Target, the LWR-salt protein: MNARYVFGVRLRLEPDRSDVSVEPATVETTISIEAPEPGADGWRFFRNTLWHGELSDHEYGCRLAEDWLERSGEIEAVDFRELRADEAYVEALKTEIAADLEAFNAETVTEALSKYLGSSIRVE

Starting binder, an antibody Fv: VH: QVQLVQSGAEVKKPGSSVKVSCKASGYNFTLSEISWVRQAPGQGLEYLGIIYPLVNKANYNEKFKGRVTITADKSTSTAYMELSSLRSEDTAVYYCARIPFNLRSDELDFDVWGQGTMVTVSS VL: DVVMTQSPLSLPVTLGQPASISCRSSQSLDDDDDINFFYWFQQRPGQSPRRLIYEISNRDSGVPDRFSGSGSGTDFTLKISRVEAEDVGVYYCMQINFKTGTFGQGTKLEIK

Folding the sequences together gives this model.
């Protein structure tokens, strides 16, 4: 079973030298982060970082982008796009959430998923 | 392939109860919720409640709380809706439906409805 | 509880012409403390309902692109850019959360 968290990142690229009068370019790219298997260490990433399918902490989003990208540009925006997962992963995720609903402050698995991920699960 | 098949039509007397079954196939019943909706003749849709089989939890439209009981049998992949203290106003087609909340999938994010069960309450 | 009010309740339309259906909720659906979903359903004569639009503006798979949804807060709209004969039926808006749901009264679309 496989899954990845996908983020959009916008960069503002700056010239290397101050004597160059070229306008900075804006580049859009994506970052994909492997999602741990449900129940493994770090599997609750979405609970800690997302709210209704969006990043809850912009500084953390920027640190994620810095970890994945070279520091040659300035990060203008980072946004969460989706959890891209196969069916086996989604089934395992639902099962692990159900085993500890209190950790998600929710009464049902559907509530837990919607609260943090919104409608941002893409099954492939 | 994904399918919800309901029990047949029923004729009931006022004051009695009815239990409608909804058998699921083609998907993992335990991991998806089932909603119940009714439609009186010539009228609109009315929500009754929902069952979450994985956690065995049901929630009800407050209008029907106390008269409706929604359950699930995971071993037979079947949901049930029981309505008690029937009145003529309860005459309606009763539907079960899987209406996904938060998964996006070309094949699994669509709703599925049963064929409906006509319940007629008459003296 | 949330009350959903549709207008019009009856909508005769000439083939090929646009159609518009309004739905208003008694409470805002944008509250951060509550997670509310907004859907549009179609019910053709003699059939079970079918969801057309989820989360205000997203078409379900297989729904023609002549259907579009919009809105926020308390006011929502379903539009059909060019009505076809197969569009005859009753259209319902719905607010739903993890505990309960509420349908609008329905709008009967007919070809005149």
């Amino acid at each position: 079973m496989n899954a990845r968290y996908v983020f959009g990142v916008r960069l503002r690229l700056e010239p290397d030298r101050s004597d160059v009068s070229v306008e900075p370019a804006t580049v859009e790219t994506t970052i994909s982060i492997e999602a741990p298997e449900p129940g493994a260490d770090g599997w609750r990433f979405f609970r800690n970082t997302l709210w209704h399918g969006e990043l809850s902490d912009h500084e953390y989003g920027c640190r994620l982008a810095e970890d994945w990208l070279e520091r040659s540009g300035e990060i203008e925006a980072v946004d969460f796009r989706e959890l891209r997962a196969d069916e086996a992963y989604v089934e395992a995720l639902k099962t692990e959430i159900a085993a500890d609903l209190e950790a998600f402050n929710a009464e049902t698995v559907t509530e837990a998923l919607s609260k943090y991920l919104g409608s941002s699960i893409r099954v492939e | 392939q994904v399918q919800l098949v309901q029990s047949g039509a029923e004729v009931k007397k006022p004051g009695s109860s009815v239990k409608v079954s909804c058998k699921a196939s083609g998907y993992n019943f335990t991991l998806s919720e089932i909603s119940w909706v009714r439609q009186a003749p010539g009228q609109g849709l009315e929500y009754l409640g929902i069952i979450y089989p994985l956690v065995n939890k049901a929630n009800y439209n407050e209008k029907f709380k106390g008269r409706v009981t929604i359950t699930a049998d995971k071993s037979t992949s079947t949901a049930y809706m029981e309505l008690s203290s029937l009145r003529s106003e309860d005459t309606a087609v009763y539907y079960c439906a899987r209406i996904p909340f938060n998964l996006r999938s070309d094949e699994l994010d669509f709703d599925v409805w049963g064929q409906g069960t006509m319940v007629t309450v008459s003296s | 509880d949330v009350v959903m009010t549709q207008s019009p309740l009856s909508l005769p339309v000439t083939l090929g012409q646009p159609a518009s259906i309004s739905c208003r909720s008694s409470q805002s659906l944008d509250d951060d403390d509550d997670i509310n979903f907004f859907y549009w359903f179609q019910q053709r004569p003699g059939q079970s309902p079918r969801r057309l639009i989820y989360e205000i503006s997203n078409r379900d798979s297989g729904v023609p692109d002549r259907f579009s949804g919009s809105g926020s807060g308390t006011d929502f709209t379903l539009k059909i850019s060019r009505v076809e004969a197969e569009d005859v039926g009753v259209y319902y808006c719905m607010q739903i959360n993890f505990k309960t749901g509420t349908f609008g009264q329905g709008t009967k679309l007919e070809i005149k």

The site spans two helical stretches of the target, around K94 and T110, and a loop that runs through S119 into a strand at I121–V123. Target residues carry no prefix. Binder residues are marked H: (heavy) or L: (light) and numbered sequentially along each chain. All structures and binding effects here are computed, not measured.

At the start, CDR-H1 lies against E91 and K94, CDR-H2 reaches A98 and T108, and CDR-H3 pairs its backbone with the strand. The light chain covers T110, E111, S114, K115 and S119. Each candidate is built on and compared with the baseline, the best design so far.

## Candidate 1

With H:Y52F + L:F98P introduced, binding is predicted to stay about the same. H:F52 lacks the hydroxyl but still rests on T108 and adds T110. In CDR-L3, the smaller L:P98 keeps T110 and E111 and gives up S114. New hydrogen bonds from CDR-H1 to E87 and E91 may offset packing lost elsewhere. The starting design remains the baseline.

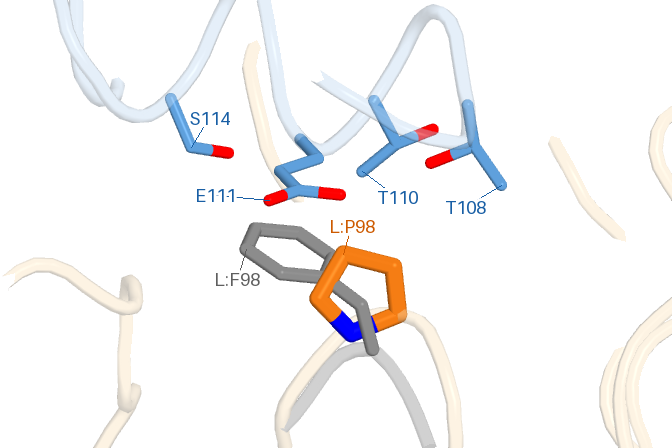
L:F98P beside T108, T110, E111 and S114, with the old side chain gray, the new one orange and target residues blue. Throughout, dashed lines are the polar contacts of just the one model drawn; only those that persist from model to model count as bonds in the text.

## Candidate 2

Change: H:S32A + H:N102Y + H:S105G. Predicted hold on the target: much tighter. In CDR-H3, H:N102 hydrogen-bonds to S114. The larger tyrosine instead bonds to K94, lies against T110 and L113, and pairs its backbone with I121. H:A32 only grazes K94, and H:G105 only grazes the strand. Tyrosine's bridging of both helical stretches is a plausible source of the gain, though its effect is not isolated. All three mutations enter the baseline.

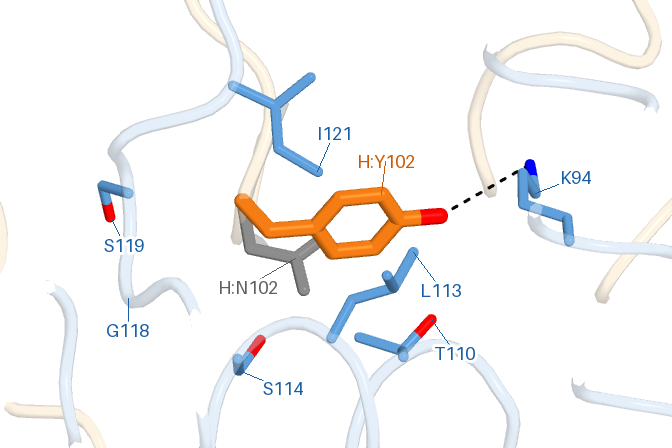
H:N102Y among K94, T110, L113, S114 and I121.

## Candidate 3

H:Y52W + H:G105R: a much worse binder, by prediction. In CDR-H2, tryptophan trades the tyrosine's contacts with T108 and T110 for V109. H:R105 gains a salt bridge to E87 and leans on V123, while H:L108 loses V123 and H:L54 loses K94. The added bulk may displace useful neighbors, or CDR-H3 may benefit from glycine's flexibility. Neither mutation is kept.

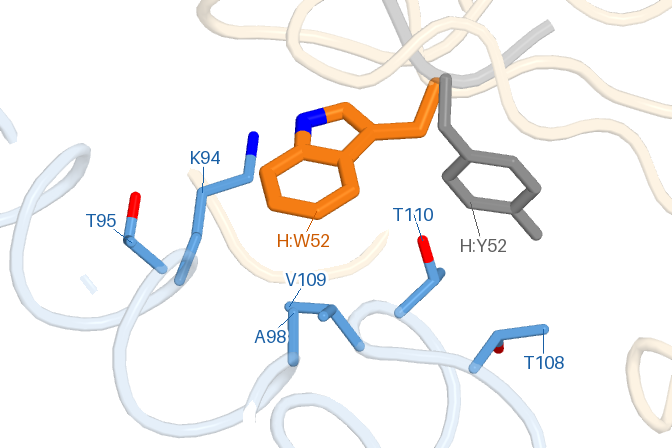
H:Y52W near K94, T108, V109 and T110.

## Candidate 4

The binder with H:N59T + H:Y102W + L:F98R is expected to bind far less avidly than the baseline. No reliable complex emerges, so the new contacts are unknown. In the baseline, H:N59 only brushes T108, whereas H:Y102 bonds to K94 and L:F98 covers T108, T110, E111 and S114. Tryptophan lacks tyrosine's hydroxyl and arginine replaces a ring with a charge, but either explanation is conjecture. The baseline stands.

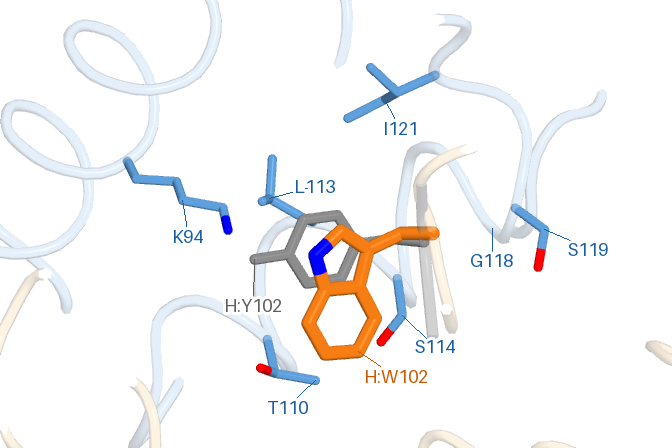
H:Y102W with K94, T110, L113 and I121.

## Candidate 5

If H:L54W + H:L103M + H:R104E is engineered in, the target is predicted to find the binder a far looser partner. Its placement is too uncertain to read contacts from. The mutations alter the CDR-H2 leucine against K94 and both CDR-H3 residues lying along I121 and V123. Reversing the charge at H:104 could be unfavorable near the acidic E82, though the other changes may matter as much. All are dropped.

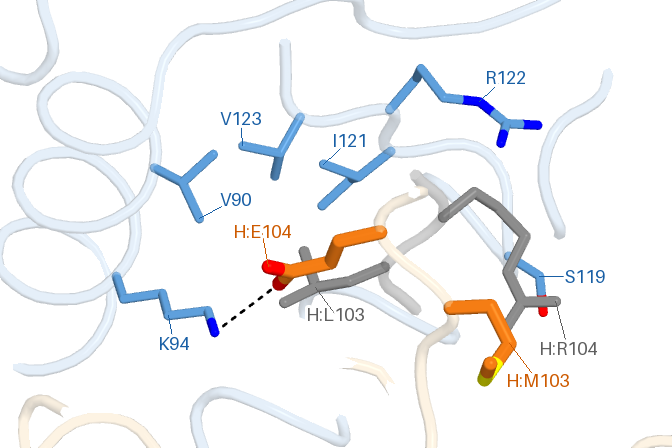
H:L103M + H:R104E with S119, I121, R122 and V123.

## Candidate 6

The computed effect of H:L103T + L:F98V is that binding gets much weaker. H:L103 spans I121 and V123, but the shorter, more polar threonine reaches only I121. L:V98 retains T110 and E111 while losing T108 and S114, and neighboring L:K99 loses its salt bridge to E107. Both sites shed packing, so the cost cannot be assigned to either alone. The baseline is unchanged.

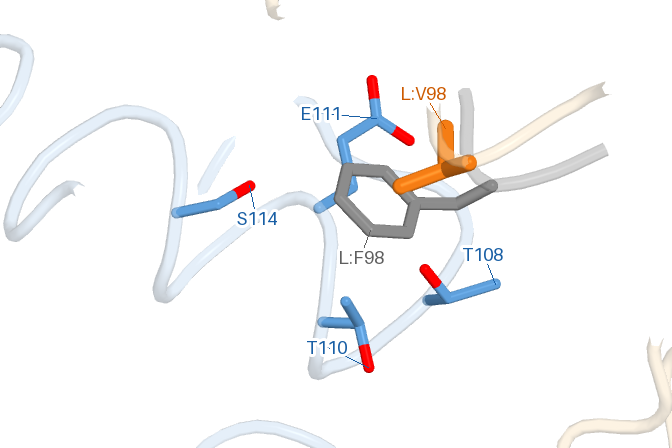
L:F98V beside T108, T110, E111 and S114.

## Candidate 7

If H:F101W + L:F37Y is introduced, modelled binding stays about the same. H:W101 preserves the phenylalanine's contact with T110 and its backbone hydrogen bond to S119. In CDR-L1, L:Y37 stays on S114 and adds a hydrogen bond to the G118 backbone, while H:Y102 loses its backbone pairing with I121. Both positions seem to tolerate a larger aromatic side chain, with gains and losses roughly cancelling. Neither mutation is carried forward.

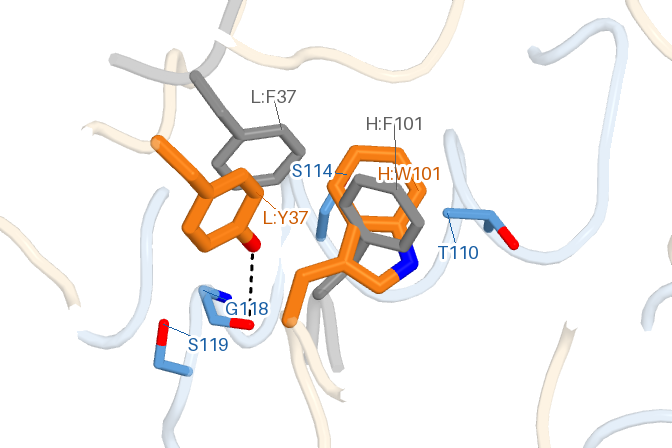
H:F101W + L:F37Y around T110, S114, G118 and S119.

## Candidate 8

Change: H:L31E + L:F98Q. Expected hold on the target: much looser. In CDR-H1, H:L31 sits against E87 and V90. Glutamate keeps the backbone bond to K94 but abandons that packing and puts a negative charge close to E91. L:Q98 contacts only E111, and the hydrogen bonds from H:T30 to E91 and H:Y102 to K94 disappear. Repulsion from this acidic helix face probably contributes. Both mutations are set aside.

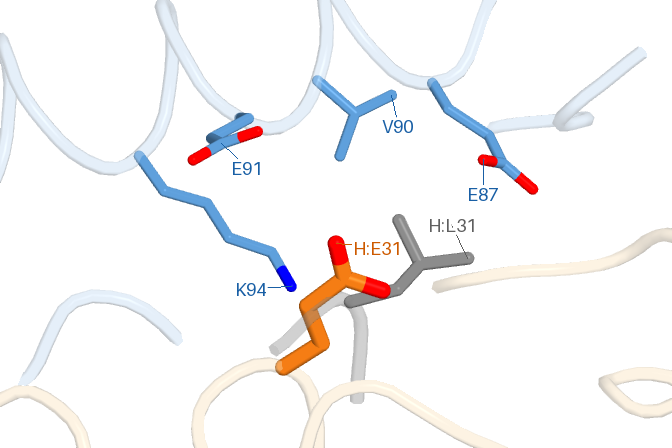
H:L31E beside E87, V90, E91 and K94.

## Candidate 9

H:D109T + L:F37Y: a predicted binder far worse than the baseline. L:Y37 still lies on S114 and now hydrogen-bonds to it. In CDR-H3, H:D109 only skims R122, and threonine makes no lasting contact. H:L103 also slips off V123. Since L:F37Y is tolerated in candidate 7, suspicion falls on H:D109T, perhaps through loop shape, but the contacts do not explain so large a drop. The baseline holds.

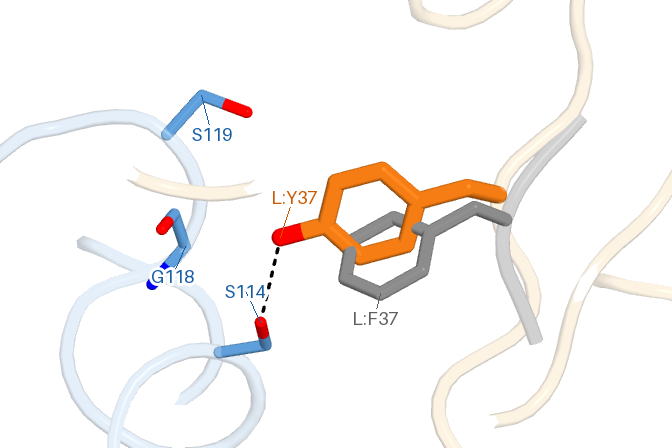
L:F37Y next to S114, G118 and S119.

## Candidate 10

The binder with H:N28K + L:F98T is predicted to bind more avidly than the baseline. In CDR-H1, the hydrogen bond from H:N28 to E91 becomes a salt bridge, with the lysine chain also lying against E91. L:T98 keeps only E111 of the phenylalanine's partners. Elsewhere, the H:L31 backbone bonds to E91 and H:Y52 bonds to T110. A positive charge facing the acidic helix plausibly outweighs the reduced light-chain packing. Both mutations join the baseline.

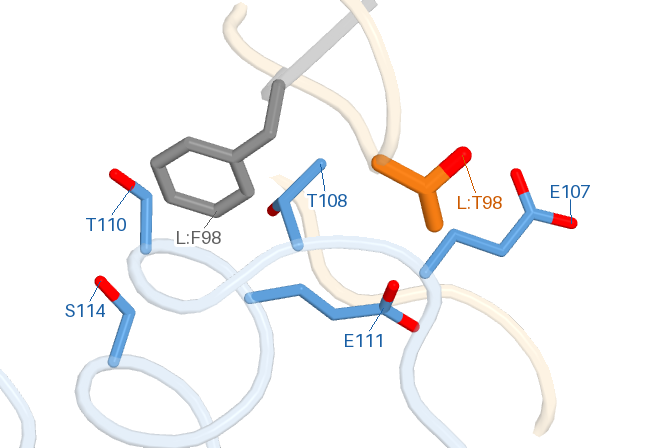
L:F98T with E107, T108, T110, E111 and S114.

## Candidate 11

With H:G105R + L:I35L built in, the target is expected to find the binder a much looser partner. Arginine again forms a salt bridge with E87, where glycine only brushes V123. In CDR-L1, L:L35 keeps H52 of the target and shifts from K115 to S114. Several contacts gained in candidate 10 vanish. Both candidates carrying H:R105 fare badly, which suggests that its salt bridge does not repay the loss of glycine. Neither mutation is retained.

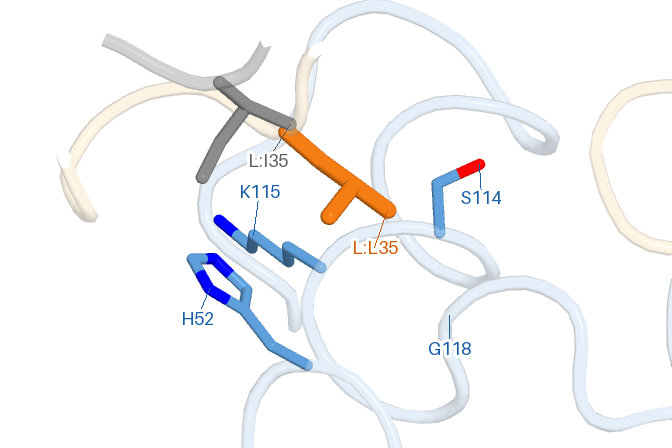
L:I35L near target residues H52, S114 and K115, with the old binder laid onto the new pose.

## Candidate 12

The predicted effect of H:L103T + H:R104K is much weaker binding. Threonine again holds I121 without reaching V123. H:R104 pairs its backbone with both I121 and V123, whereas H:K104 pairs only with I121. The lysine gains a salt bridge to E82 but also approaches the positive R122. Frayed strand pairing and charge repulsion are both plausible costs, and H:L103T is shared with the unfavorable candidate 6. The baseline stays.

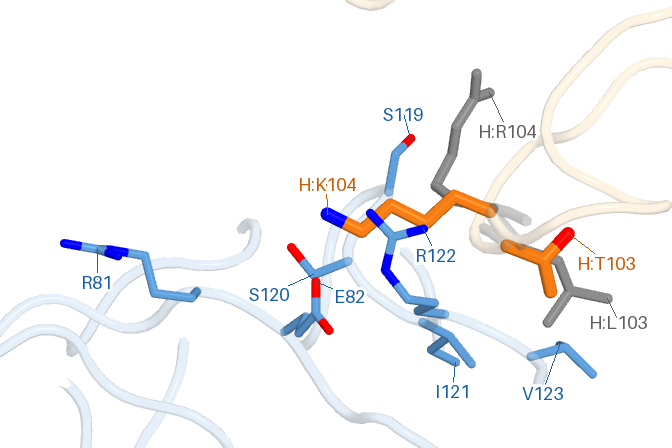
H:L103T + H:R104K with E82, S120, I121, R122 and V123.

## Candidate 13

If H:F101T + H:Y102F + L:F37L is introduced, binding is predicted to weaken sharply. H:T101 loses T110 and L:L37 loses S114, each left with a glancing contact to S119. Without the hydroxyl, H:F102 no longer bonds to K94, and it moves from L113 toward S114 and G118. The lost rings and the lost link to K94 may all loosen the center of the interface. None of these is kept.

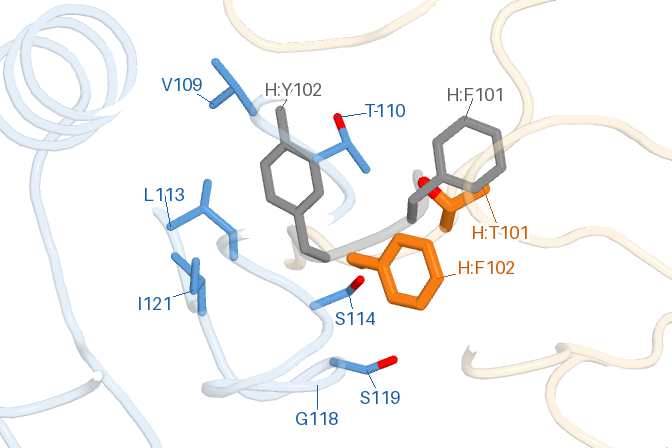
H:F101T + H:Y102F among T110, L113, S114, G118 and S119.

## Candidate 14

Change: H:E33Y + H:Y52F. Computed hold on the target: far looser. The variant has no dependable bound arrangement. In the baseline, H:E33 of CDR-H1 forms a salt bridge with K94 and H:Y52 hydrogen-bonds to T110, and the mutations remove that charge and that hydroxyl. H:Y52F is tolerated in candidate 1, so H:E33Y is the likelier cause, although the background differs. The baseline is unchanged.

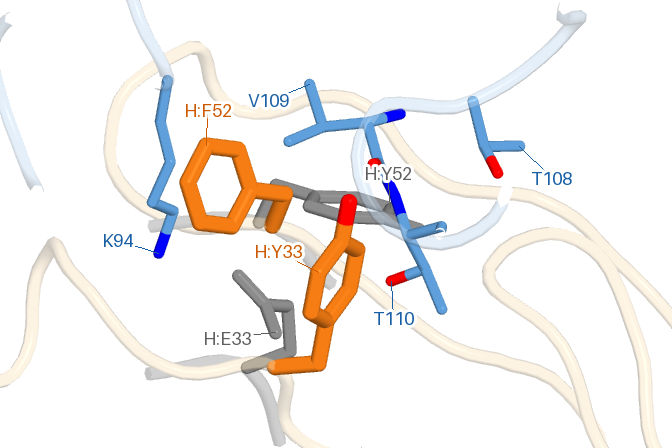
H:E33Y + H:Y52F near K94, T108, V109 and T110, with the variant laid onto the earlier design's pose.

## Candidate 15

H:Y52E + L:T98F: a better binder, as modelled. Like the tyrosine, H:E52 hydrogen-bonds to T110, but it also bonds to the backbone of V109 and T110 and rests against V109. These residues begin a helix, where exposed amide groups typically welcome a carboxylate. L:F98 restores the original ring across T110, E111 and S114, and H:E33 switches from K94 to T110. Helix capping and recovered packing may both contribute. Both mutations pass into the baseline.

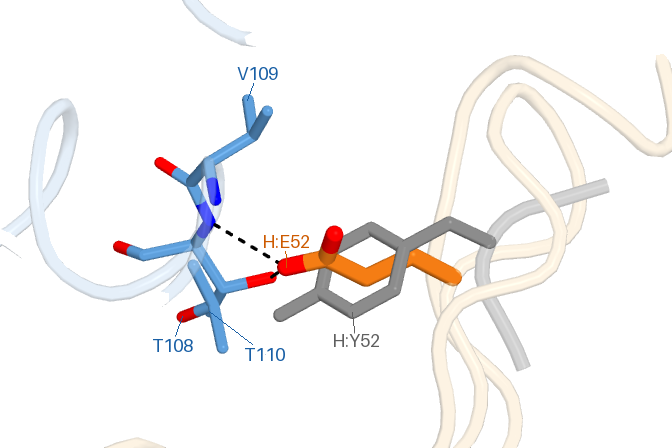
H:Y52E beside T108, V109 and T110.

## Candidate 16

The binder with H:L54F + H:Y102N is expected to bind far less avidly than the baseline. H:F54 stays on K94 but exchanges E91 for T95. H:N102 keeps L113 and the I121 pairing and bonds to S114 and the G118 backbone, yet it loses K94 and T110. Together with candidate 2, this suggests that local polar bonds cannot replace tyrosine's reach, though H:L54F may share the cost. Neither mutation is adopted.

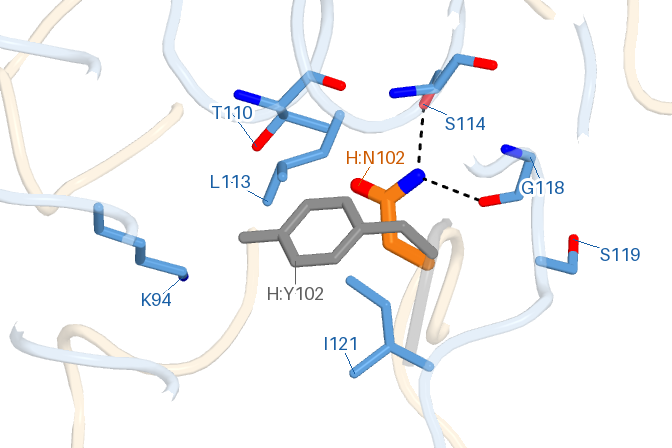
H:Y102N among K94, T110, L113, S114, G118 and I121.

## Final design

Candidate 15 is the best overall and is predicted to bind far better than the start. It differs from the start by H:N28K + H:S32A + H:Y52E + H:N102Y + H:S105G.

Final sequence: VH: QVQLVQSGAEVKKPGSSVKVSCKASGYKFTLAEISWVRQAPGQGLEYLGIIEPLVNKANYNEKFKGRVTITADKSTSTAYMELSSLRSEDTAVYYCARIPFYLRGDELDFDVWGQGTMVTVSS VL: DVVMTQSPLSLPVTLGQPASISCRSSQSLDDDDDINFFYWFQQRPGQSPRRLIYEISNRDSGVPDRFSGSGSGTDFTLKISRVEAEDVGVYYCMQINFKTGTFGQGTKLEIK

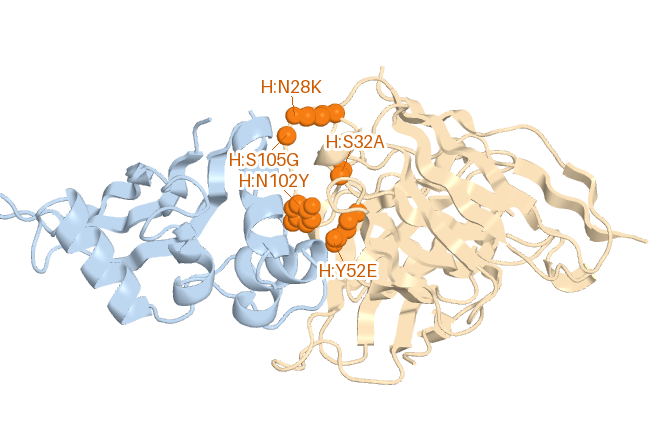
The whole final complex, with the target pale blue, the binder pale orange and side chains that differ from the start as orange spheres.

## What the target wants

Every candidate combines mutations, so preferences at single positions are inferences. At the center, the predictions favor tyrosine at H:102, reaching K94 while covering T110 and L113, with aromatic rings at H:101 and L:37. Along the I121–V123 strand they favor hydrophobic H:L103, backbone pairing through H:R104, and glycine at H:105.

On the acidic face around E87 and E91, they favor a positive side chain at H:28 and a nonpolar one at H:31. Near V109 and T110, they favor carboxylates at H:52 and H:33. Phenylalanine at L:98 gives the broadest packing of the residues tried there, though smaller ones are tolerated in some combinations.

The predictions argue against a negative charge beside E91, threonine at H:103, arginine at H:105, and replacing H:E33, H:Y102, H:R104 or H:D109. An added salt bridge appears to help only when the surrounding packing and backbone hydrogen bonds survive.